The target is a C3H1-type domain-containing protein from Dikarya.

Target sequence: MAKTKPQGVCHEYARSGTCRFGETCKFPHIREPNTEQAKKPSRKRPPRKKRLQDHIDAFFANYPDFNYNPSASIVSEFYRMCNFFGWATNNKERRLVHGEFKNAMVHQFNSLYGKDVNDIESWQKLCLALDIVPLPQGIKQCRKTVRSTHVNLVDLVETPHTGTPVKVFGNLEELRTYTIDSEKYFPKKSAYAGGVLRFLLREILHKKRA

Starting minibinder sequence: SMEEIIEVLKEIVEEMVKNPNSGVSYEIVPSLIKFLASLLAEAKDQGNDENTYKLKKLIVQLLDIQKEISKQ

Predicted structure:
């Protein structure tokens, strides 16, 4: 038997429930709690390249054991999935998956509303989602009206899933209260954020500092 | 009725998505966006939530078509 410093549990047993040394193993045979307590998520990607244009749907497709409802609030579905897999708040897998979910939200925003600040169609799609009527015909007019509008960015991502109109708030305090009460937190910074999303994030952060 | 106009326009827009390289589609897309935007303002003034949502979806589809055409 090779001499090893015991630094924890037998990794072979902890992962698989068996060890080639059996009862003669020097290391304690203790199963990893995540393996015992949580359902092991399937990491298989959908077979074949399906055209999942919705980044939220694509995110949940990585977890086929979870019965995802694509018409429900995406934040509600994320927390329901965490409960389904038994991930406690401090779980390492939950933190990784939460990061992937946040990235999916940013990619979905870019897909819905565009990335290019010089693209009138992107700005007009955003204005339509904000219920701005009449529809502005120029980028400057779009940006001016958008700058004065208080909305939750998760709601902008969720609205195609839920069919719920995006709420527009009269001031920043109402938006903050709604965000806290609904737990609809959008990533404040992301390397994936396109120019249109970055404009909105700067306007929200700027008003907080004023 | 506005509902009948929306259903006819849905069929036209769906055909444009199916055949995006039609020369006729290029010429009428800006005019359709303007027309639908005027109907949207009317539906919103009437408080008709269903027609408002349908019109917004159609305008988004036409904006995507217009962007695709401008790339070519």
């Amino acid at each position: 038997m090779a001499k090893t410093k015991p630094q924890g549990v037998c990794h072979e047993y902890a992962r698989s429930g068996t060890c080639r040394f059996g009862e003669t193993c020097k290391f304690p045979h203790i199963r990893e709690p995540n393996t015992e307590q949580a359902k092991k998520p399937s990491r298989k990607r959908p077979p074949r390249k399906k055209r999942l244009q919705d980044h939220i749907d694509a995110f949940f497709a990585n977890y086929p054991d979870f019965n995802y409802n694509p018409s429900a609030s995406i934040v509600s579905e994320f927390y329901r999935m965490c409960n389904f897999f038994g991930w406690a708040t401090n779980n390492k897998e939950r933190r990784l998956v939460h990061g992937e979910f946040k990235n999916a939200m940013v990619h979905q925003f870019n897909s819905l509303y565009g990335k290019d600040v010089n693209d009138i169609e992107s700005w007009q799609k955003l204005c339509l989602a904000l219920d701005i009527v009449p529809l502005p015909q120029g980028i400057k007019q779009c940006r001016k009206t958008v700058r004065s509008t208080h909305v939750n960015l998760v709601d902008l991502v969720e609205t195609p899933h839920t069919g719920t109109p995006v709420k527009v708030f009269g001031n920043l305090e109402e938006l903050r209260t709604y965000t806290i009460d609904s737990e609809k937190y959008f990533p404040k910074k992301s390397a994936y954020a396109g120019g249109v999303l970055r404009f909105l994030l700067r306007e929200i952060l700027h008003k907080k500092r004023a | 009725s506005m509902e009948e106009i929306i259903e006819v326009l849905k069929e036209i827009v769906e055909e444009m998505v199916k055949n995006p390289n039609s020369g006729v589609s290029y010429e009428i897309v800006p005019s359709l966006i303007k027309f639908l935007a005027s109907l949207l303002a009317e539906a919103k003034d009437q408080g008709n939530d269903e027609n408002t949502y349908k019109l917004k979806k159609l305008i988004v589809q036409l904006l995507d078509i217009q962007k695709e055409i401008s790339k070519q």

All structures and outcomes described here were predicted by computation, and none was measured in an experiment.

## Trial 1: A37H

The substitution A37H, in helix 2 of the binder, was predicted to impair binding severely. The alanine had made no lasting contact, whereas histidine reached target L135, and binder Y53 came to rest against target P160 and G163. However, the hydrogen bonds from binder K56 to the backbone of target L128 and from binder Q66 to target E121 disappeared. The larger side chain may have shifted the binder, trading polar anchors for less useful contacts. The starting design remained the parent sequence, the best design so far and the basis for the next trial.

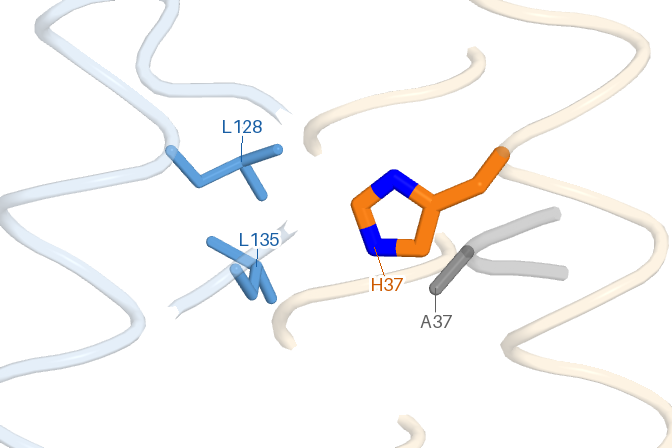
A37H near target L128 and L135, with the old side chain in gray, the new one in orange and target residues in blue. These views use one predicted model apiece and draw its polar contacts as dashes; the discussion ignores those that don't recur across predictions.

## Trial 2: K44N, Y53V, K56M, L63K

Computed binding went down sharply when K44N in helix 2 was combined with Y53V, K56M and L63K in helix 3. The variant could not be placed reliably on the target. In the parent sequence, both lysines had formed salt bridges with target D131, which neutral asparagine and methionine cannot do. Binder L63 had lain against target E121, Q124 and K125, while Y53 had no regular partner. Either the lost charges or the new charge at 63 could have been responsible, and the set was discarded.

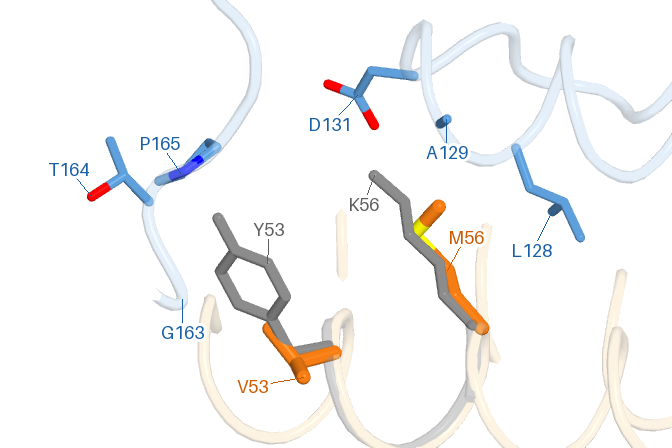
K56M and Y53V, laid onto the parent's pose, with target L128, A129, D131 and G163 to P165.

## Trial 3: A41V

A41V, in helix 2, was expected to enhance affinity. Alanine had only grazed target V133, but valine fitted against both V133 and P134. These nonpolar residues lie in a target loop, and the extra methyl groups probably filled a small gap beside them, shielding hydrophobic surface from water. The variant became the parent sequence.

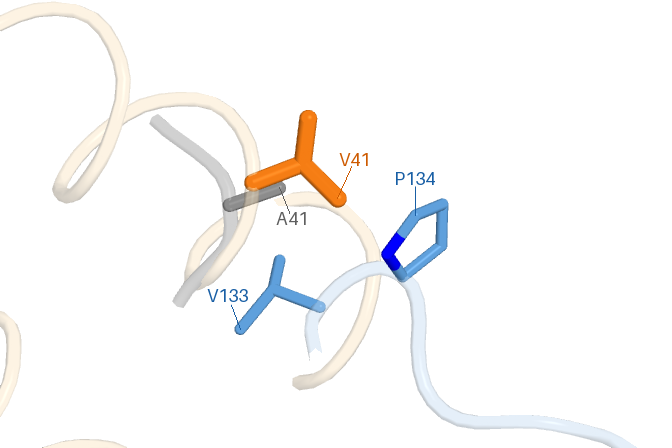
A41V beside target V133 and P134.

## Trial 4: A37T, V41Y, K56A, D64R

Together, A37T, V41Y, K56A and D64R were predicted to impair binding greatly, and no dependable bound structure emerged. Binder A37 had only brushed target L135, but the other positions had clear roles. V41Y put a large ring where valine had met target V133 and P134. K56A removed the amine that bound target D131 and the L128 backbone. D64R placed a positive charge opposite target K125, likely turning a salt bridge into repulsion. These effects could not be separated, and the parent sequence was retained.

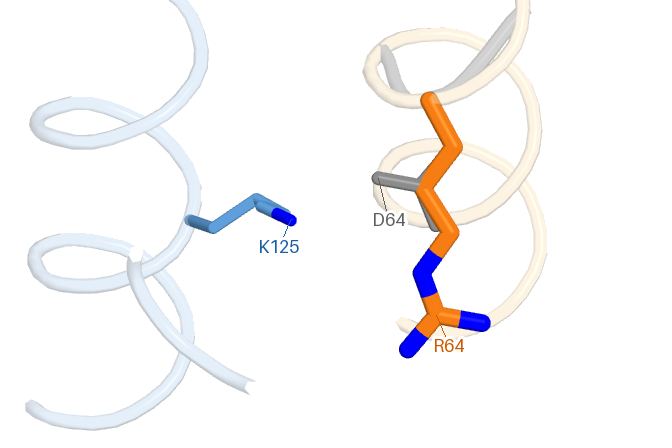
D64R, laid onto the parent's pose, opposite target K125.

## Trial 5: L63N

On its own, L63N in helix 3 was expected to reduce affinity drastically. Leucine had nestled against E121, Q124 and K125 on a target helix, while the asparagine variant had no credible docked position. Although those target residues end in polar groups, their carbon stems offer a nonpolar surface. A shorter, polar side chain presumably covered it poorly. Leucine was kept.

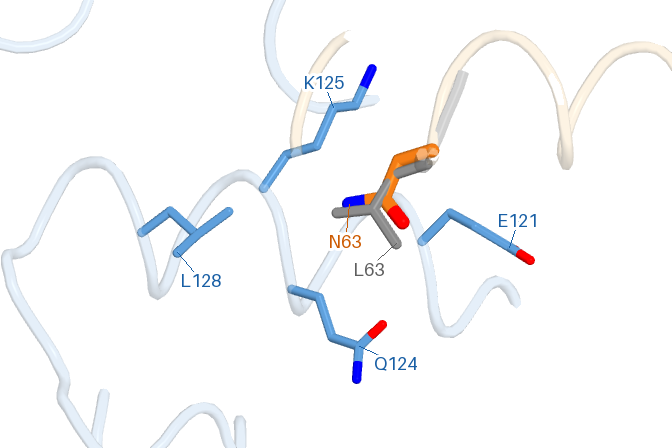
L63N, laid onto the parent's pose, with target E121, Q124, K125 and L128.

## Trial 6: V41M, L63F, D64S, K67R

With V41M, L63F, D64S and K67R, computed binding fell steeply, leaving the arrangement of the complex uncertain. Methionine and phenylalanine preserved the hydrophobic character of binder positions 41 and 63 but changed their size and shape. Serine gave up the charge that had paired with target K125, while arginine kept the charge that had paired with target D119. Crowding and a lost salt bridge were both plausible causes. None of these substitutions was carried forward.

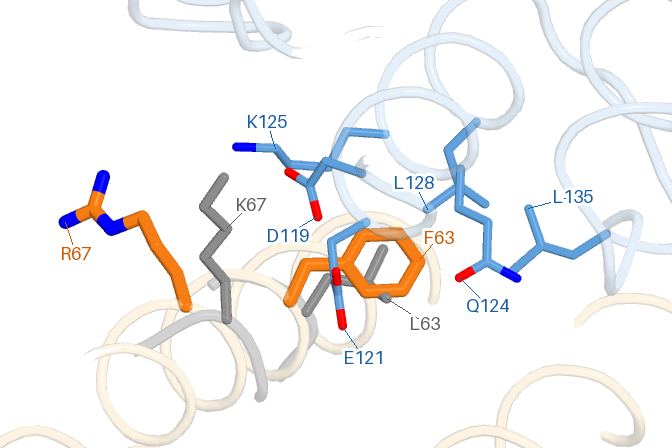
K67R and L63F, laid onto the parent's pose, with target D119, E121, Q124, K125, L128 and L135.

## Trial 7: L63M

The single substitution L63M was predicted to impair binding by a wide margin. Methionine touched the same target residues as leucine, namely E121, Q124 and K125. Farther along helix 3, however, binder Q66 and K67 both lost contact with target E121, including the hydrogen bond from Q66. Hydrophobicity alone was evidently insufficient, and leucine's branched shape may have helped seat this end of the helix. The parent sequence was unchanged.

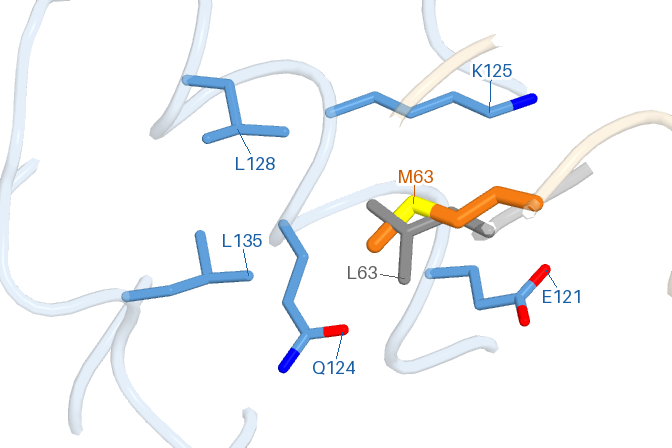
L63M among target E121, Q124, K125, L128 and L135.

## Trial 8: V8I, I59L, Q66K, K67L

Computed binding went up with V8I, I59L, Q66K and K67L. Binder position 8, in helix 1, stayed clear of the target, and leucine at 59 met target L128 as isoleucine had. Q66K exchanged a hydrogen bond to target E121 for a salt bridge. K67L gave up a salt bridge with target D119 but still lay against D119 and E121. Binder K56 also stopped nestling against L128, though it kept its hydrogen bond to that backbone.

The positive charge may have been better placed at 66 than at 67, but no substitution was tested alone, so the gain belonged to the group. All four entered the parent sequence.

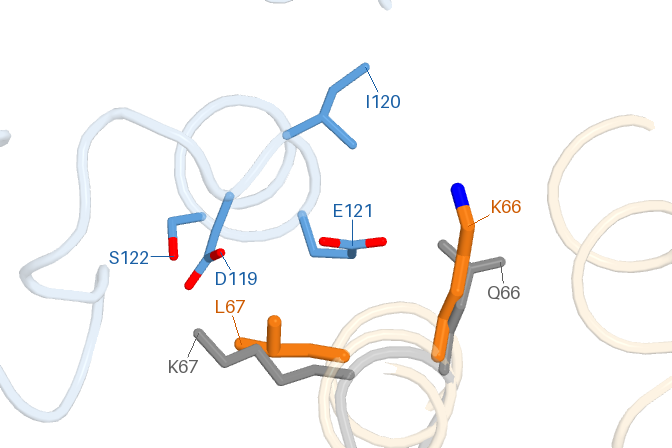
K67L and Q66K beside target D119, I120, E121 and S122.

## Trial 9: A37N, K44R, L59Y, K66R

The combination of A37N, K44R, L59Y and K66R was expected to reduce affinity considerably. Arginine at 44 lost lysine's salt bridge with target D131 and instead hydrogen-bonded to the backbone of target V133. Tyrosine at 59 reached target L135 as well as L128. Arginine at 66 kept the salt bridge with target E121 and added a hydrogen bond to Q124, while asparagine at 37 only skimmed target L135 and Q137. The new contacts may not have made up for the loss at D131, and the variant was set aside.

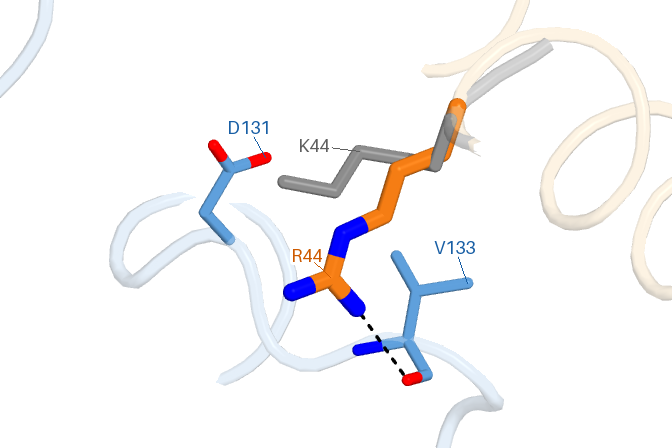
K44R near target D131 and V133.

## Trial 10: L32A, K34A, D45A, I69L

L32A, K34A and D45A in helix 2, together with I69L in helix 3, left computed binding essentially unchanged. None of these binder positions engaged the target consistently before or after, which probably explained the tolerance. The parent sequence stayed as it was.

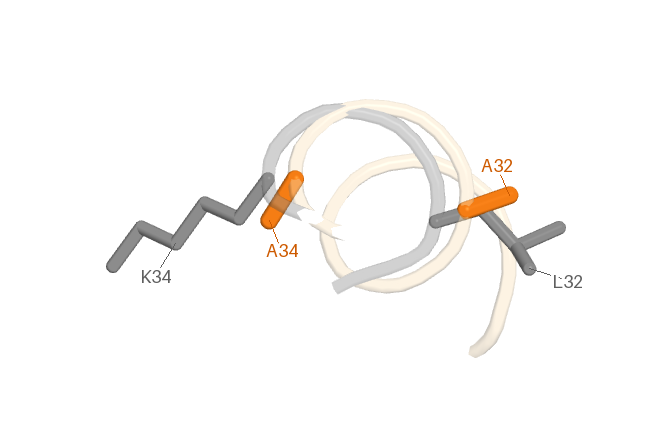
L32A and K34A, with no target residue close enough to be drawn.

## Trial 11: L63N

L63N, now made in the parent sequence from trial 8, was again predicted to impair binding severely. With leucine no longer covering target E121, Q124 and K125, the binder found no reliable placement. The nearby K66 and L67 apparently could not compensate for a small polar residue here, so L63 was retained.

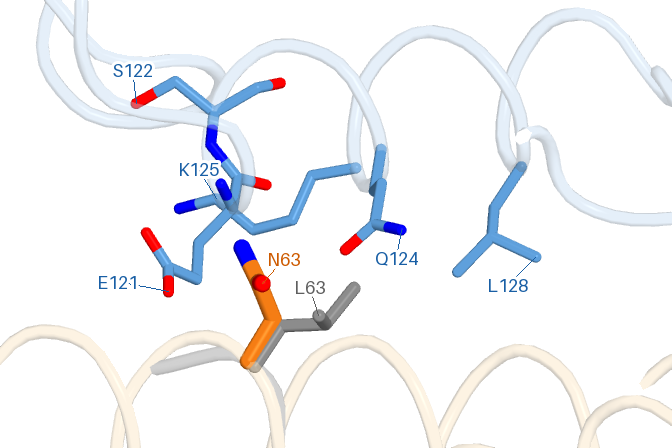
L63N, laid onto the parent's pose, with target E121, S122, Q124, K125 and L128.

## Trial 12: V41Y, K44T, K56R, V60I

A large drop in computed binding followed V41Y, K44T, K56R and V60I. Tyrosine at 41 still met target V133 and P134, and isoleucine at 60 still met target K125. Threonine at 44 touched V133 but no longer reached target D131. Arginine at 56 kept a salt bridge with D131 and leaned on target L128, but lost the hydrogen bond to its backbone. A weaker hold around D131 was one likely contributor, though the added bulk at 41 and 60 could also have mattered. The set was not adopted.

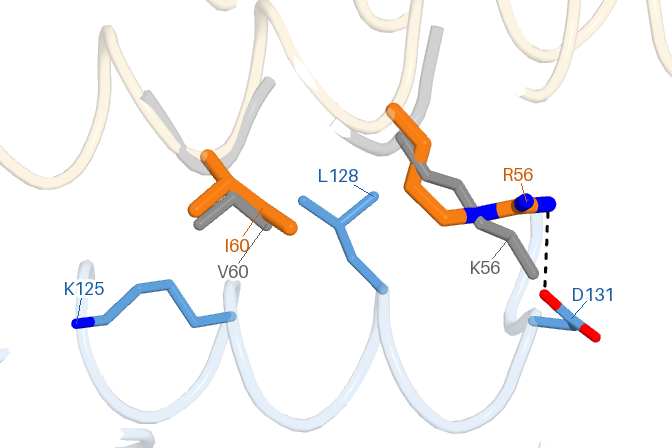
K56R and V60I with target K125, L128 and D131.

## Trial 13: L40F, K44M, V60L, K66N

Affinity was expected to be much reduced by L40F, K44M, V60L and K66N. Phenylalanine at 40 and leucine at 60 each added contact with target L128. Methionine at 44 stayed against target D131 and V133 but could form no salt bridge, and asparagine at 66 offered target E121 only a hydrogen bond. Binder V41 lost target P134, while binder K56 moved against L128 and lost its hydrogen bond to that backbone. Extra nonpolar contact seemed a poor exchange for these interactions, and the parent sequence was kept.

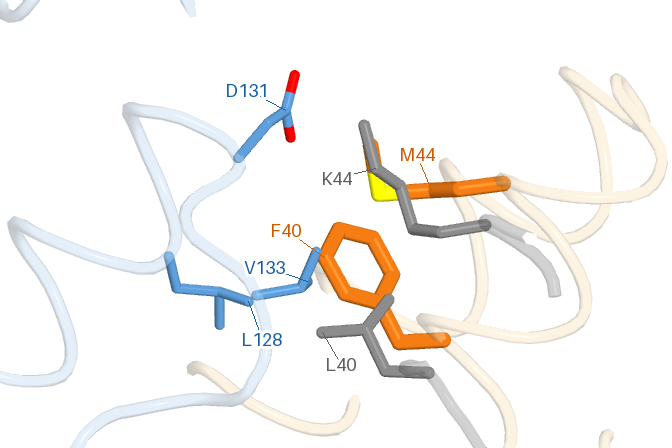
K44M and L40F near target L128, D131 and V133.

## Trial 14: V41L, L63N, K66E, L67N

V41L, L63N, K66E and L67N were together predicted to impair binding heavily, and the variant had no trustworthy bound orientation. L63N had already caused such a result alone, so little could be learned about the others. In principle, glutamate at 66 would repel target E121, asparagine at 67 would offer less nonpolar surface to target D119 and E121, and leucine at 41 would alter the fit with target V133 and P134. The variant was dropped.

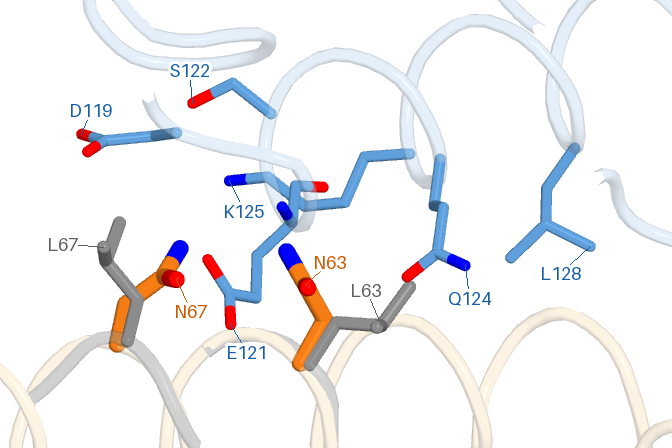
L63N and L67N, laid onto the parent's pose, with target D119, E121, S122, Q124, K125 and L128.

## Trial 15: L59T, V60L, L67F, K71L

Computed binding went far down with L59T, V60L, L67F and K71L, all in helix 3. Positions 59 and 60 kept their respective target partners, L128 and K125. Phenylalanine at 67 lost contact with target D119 and E121, however, and position 71 lost its faint touch on D119. Binder K66 sat less snugly against E121, and binder K56 lost its hydrogen bond to the L128 backbone. The helix may have settled differently along its length. The parent sequence was retained.

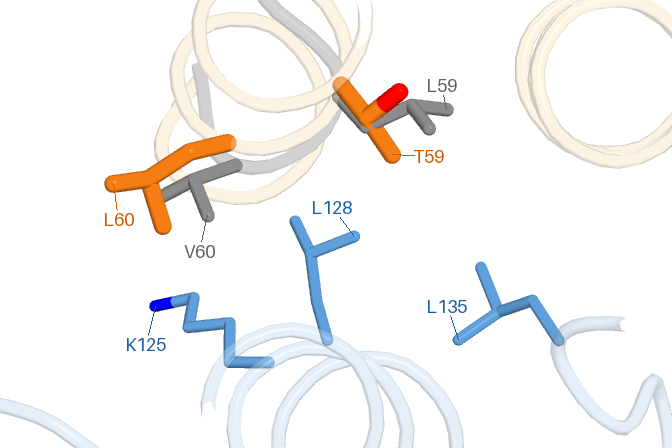
V60L and L59T with target K125, L128 and L135.

## Trial 16: D64E

D64E was expected to leave affinity about the same. Glutamate preserved aspartate's salt bridge with target K125, and its longer side chain also rested against that lysine. This suggested that either acid could serve here, with little to gain from the added contact. Aspartate stayed in the parent sequence.

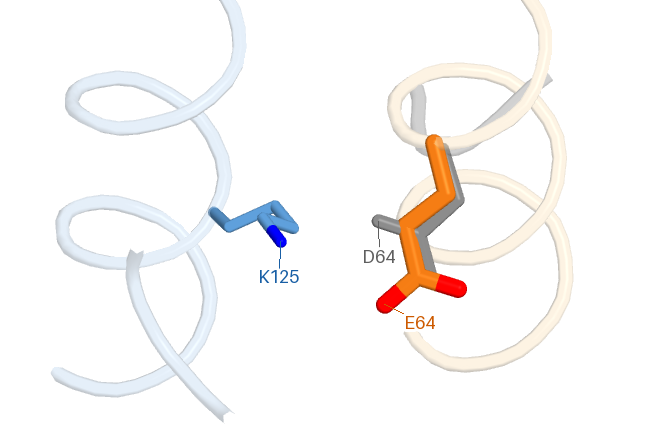
D64E beside target K125.

## Trial 17: I65V

I65V was predicted to have no appreciable effect on binding. Although binder position 65 lies between interface residues in helix 3, neither isoleucine nor valine made lasting contact with the target, so losing a methyl group probably mattered little. The substitution was not kept.

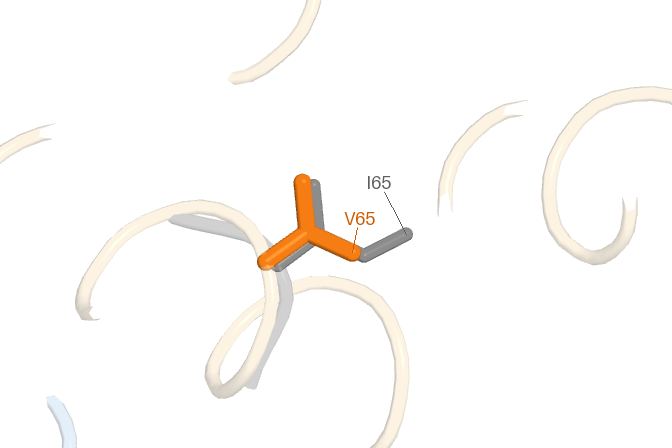
I65V, with no target residue near enough to be drawn.

## What the predictions favor

The best design overall was the variant from trial 8, carrying V8I, A41V, I59L, Q66K and K67L. It was predicted to bind far better than the starting design, and its interface was modelled with confidence.

Final sequence: SMEEIIEILKEIVEEMVKNPNSGVSYEIVPSLIKFLASLLVEAKDQGNDENTYKLKKLLVQLLDIKLEISKQ

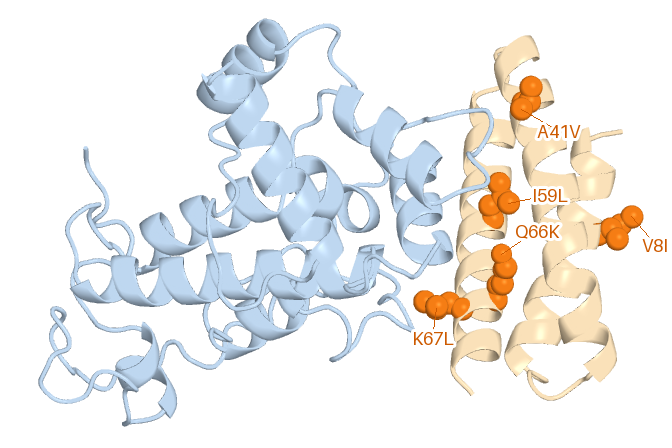
The final complex, with the target in pale blue, the binder in pale orange and the side chains that differ from the start as orange spheres.

The predictions favored moderately sized aliphatic side chains on binder helices 2 and 3. L40 and V41 covered target V133, with V41 also reaching P134, and valine at 41 was the only gain traced to a single substitution. L59 met target L128, V60 met K125, and L67 met D119 and E121. The clearest requirement was leucine at 63, against target E121, Q124 and K125, where even methionine greatly lowered computed binding.

Around these contacts, the predictions favored complementary charges: lysines at 44 and 56 for target D131, lysine at 66 for target E121, and aspartate or glutamate at 64 for target K125. Binder K56 also hydrogen-bonded to the backbone of target L128. Support for the lysines was less direct, since they were only changed in groups.

The changes to avoid, by these predictions, were replacing L63, putting histidine at 37, and probably weakening the hold on target D131. Aromatic residues at 40, 41, 59 or 67 appeared only in combinations with much lower computed binding. Additional contacts were no guarantee of higher predicted affinity, particularly when existing salt bridges or hydrogen bonds were lost along the way.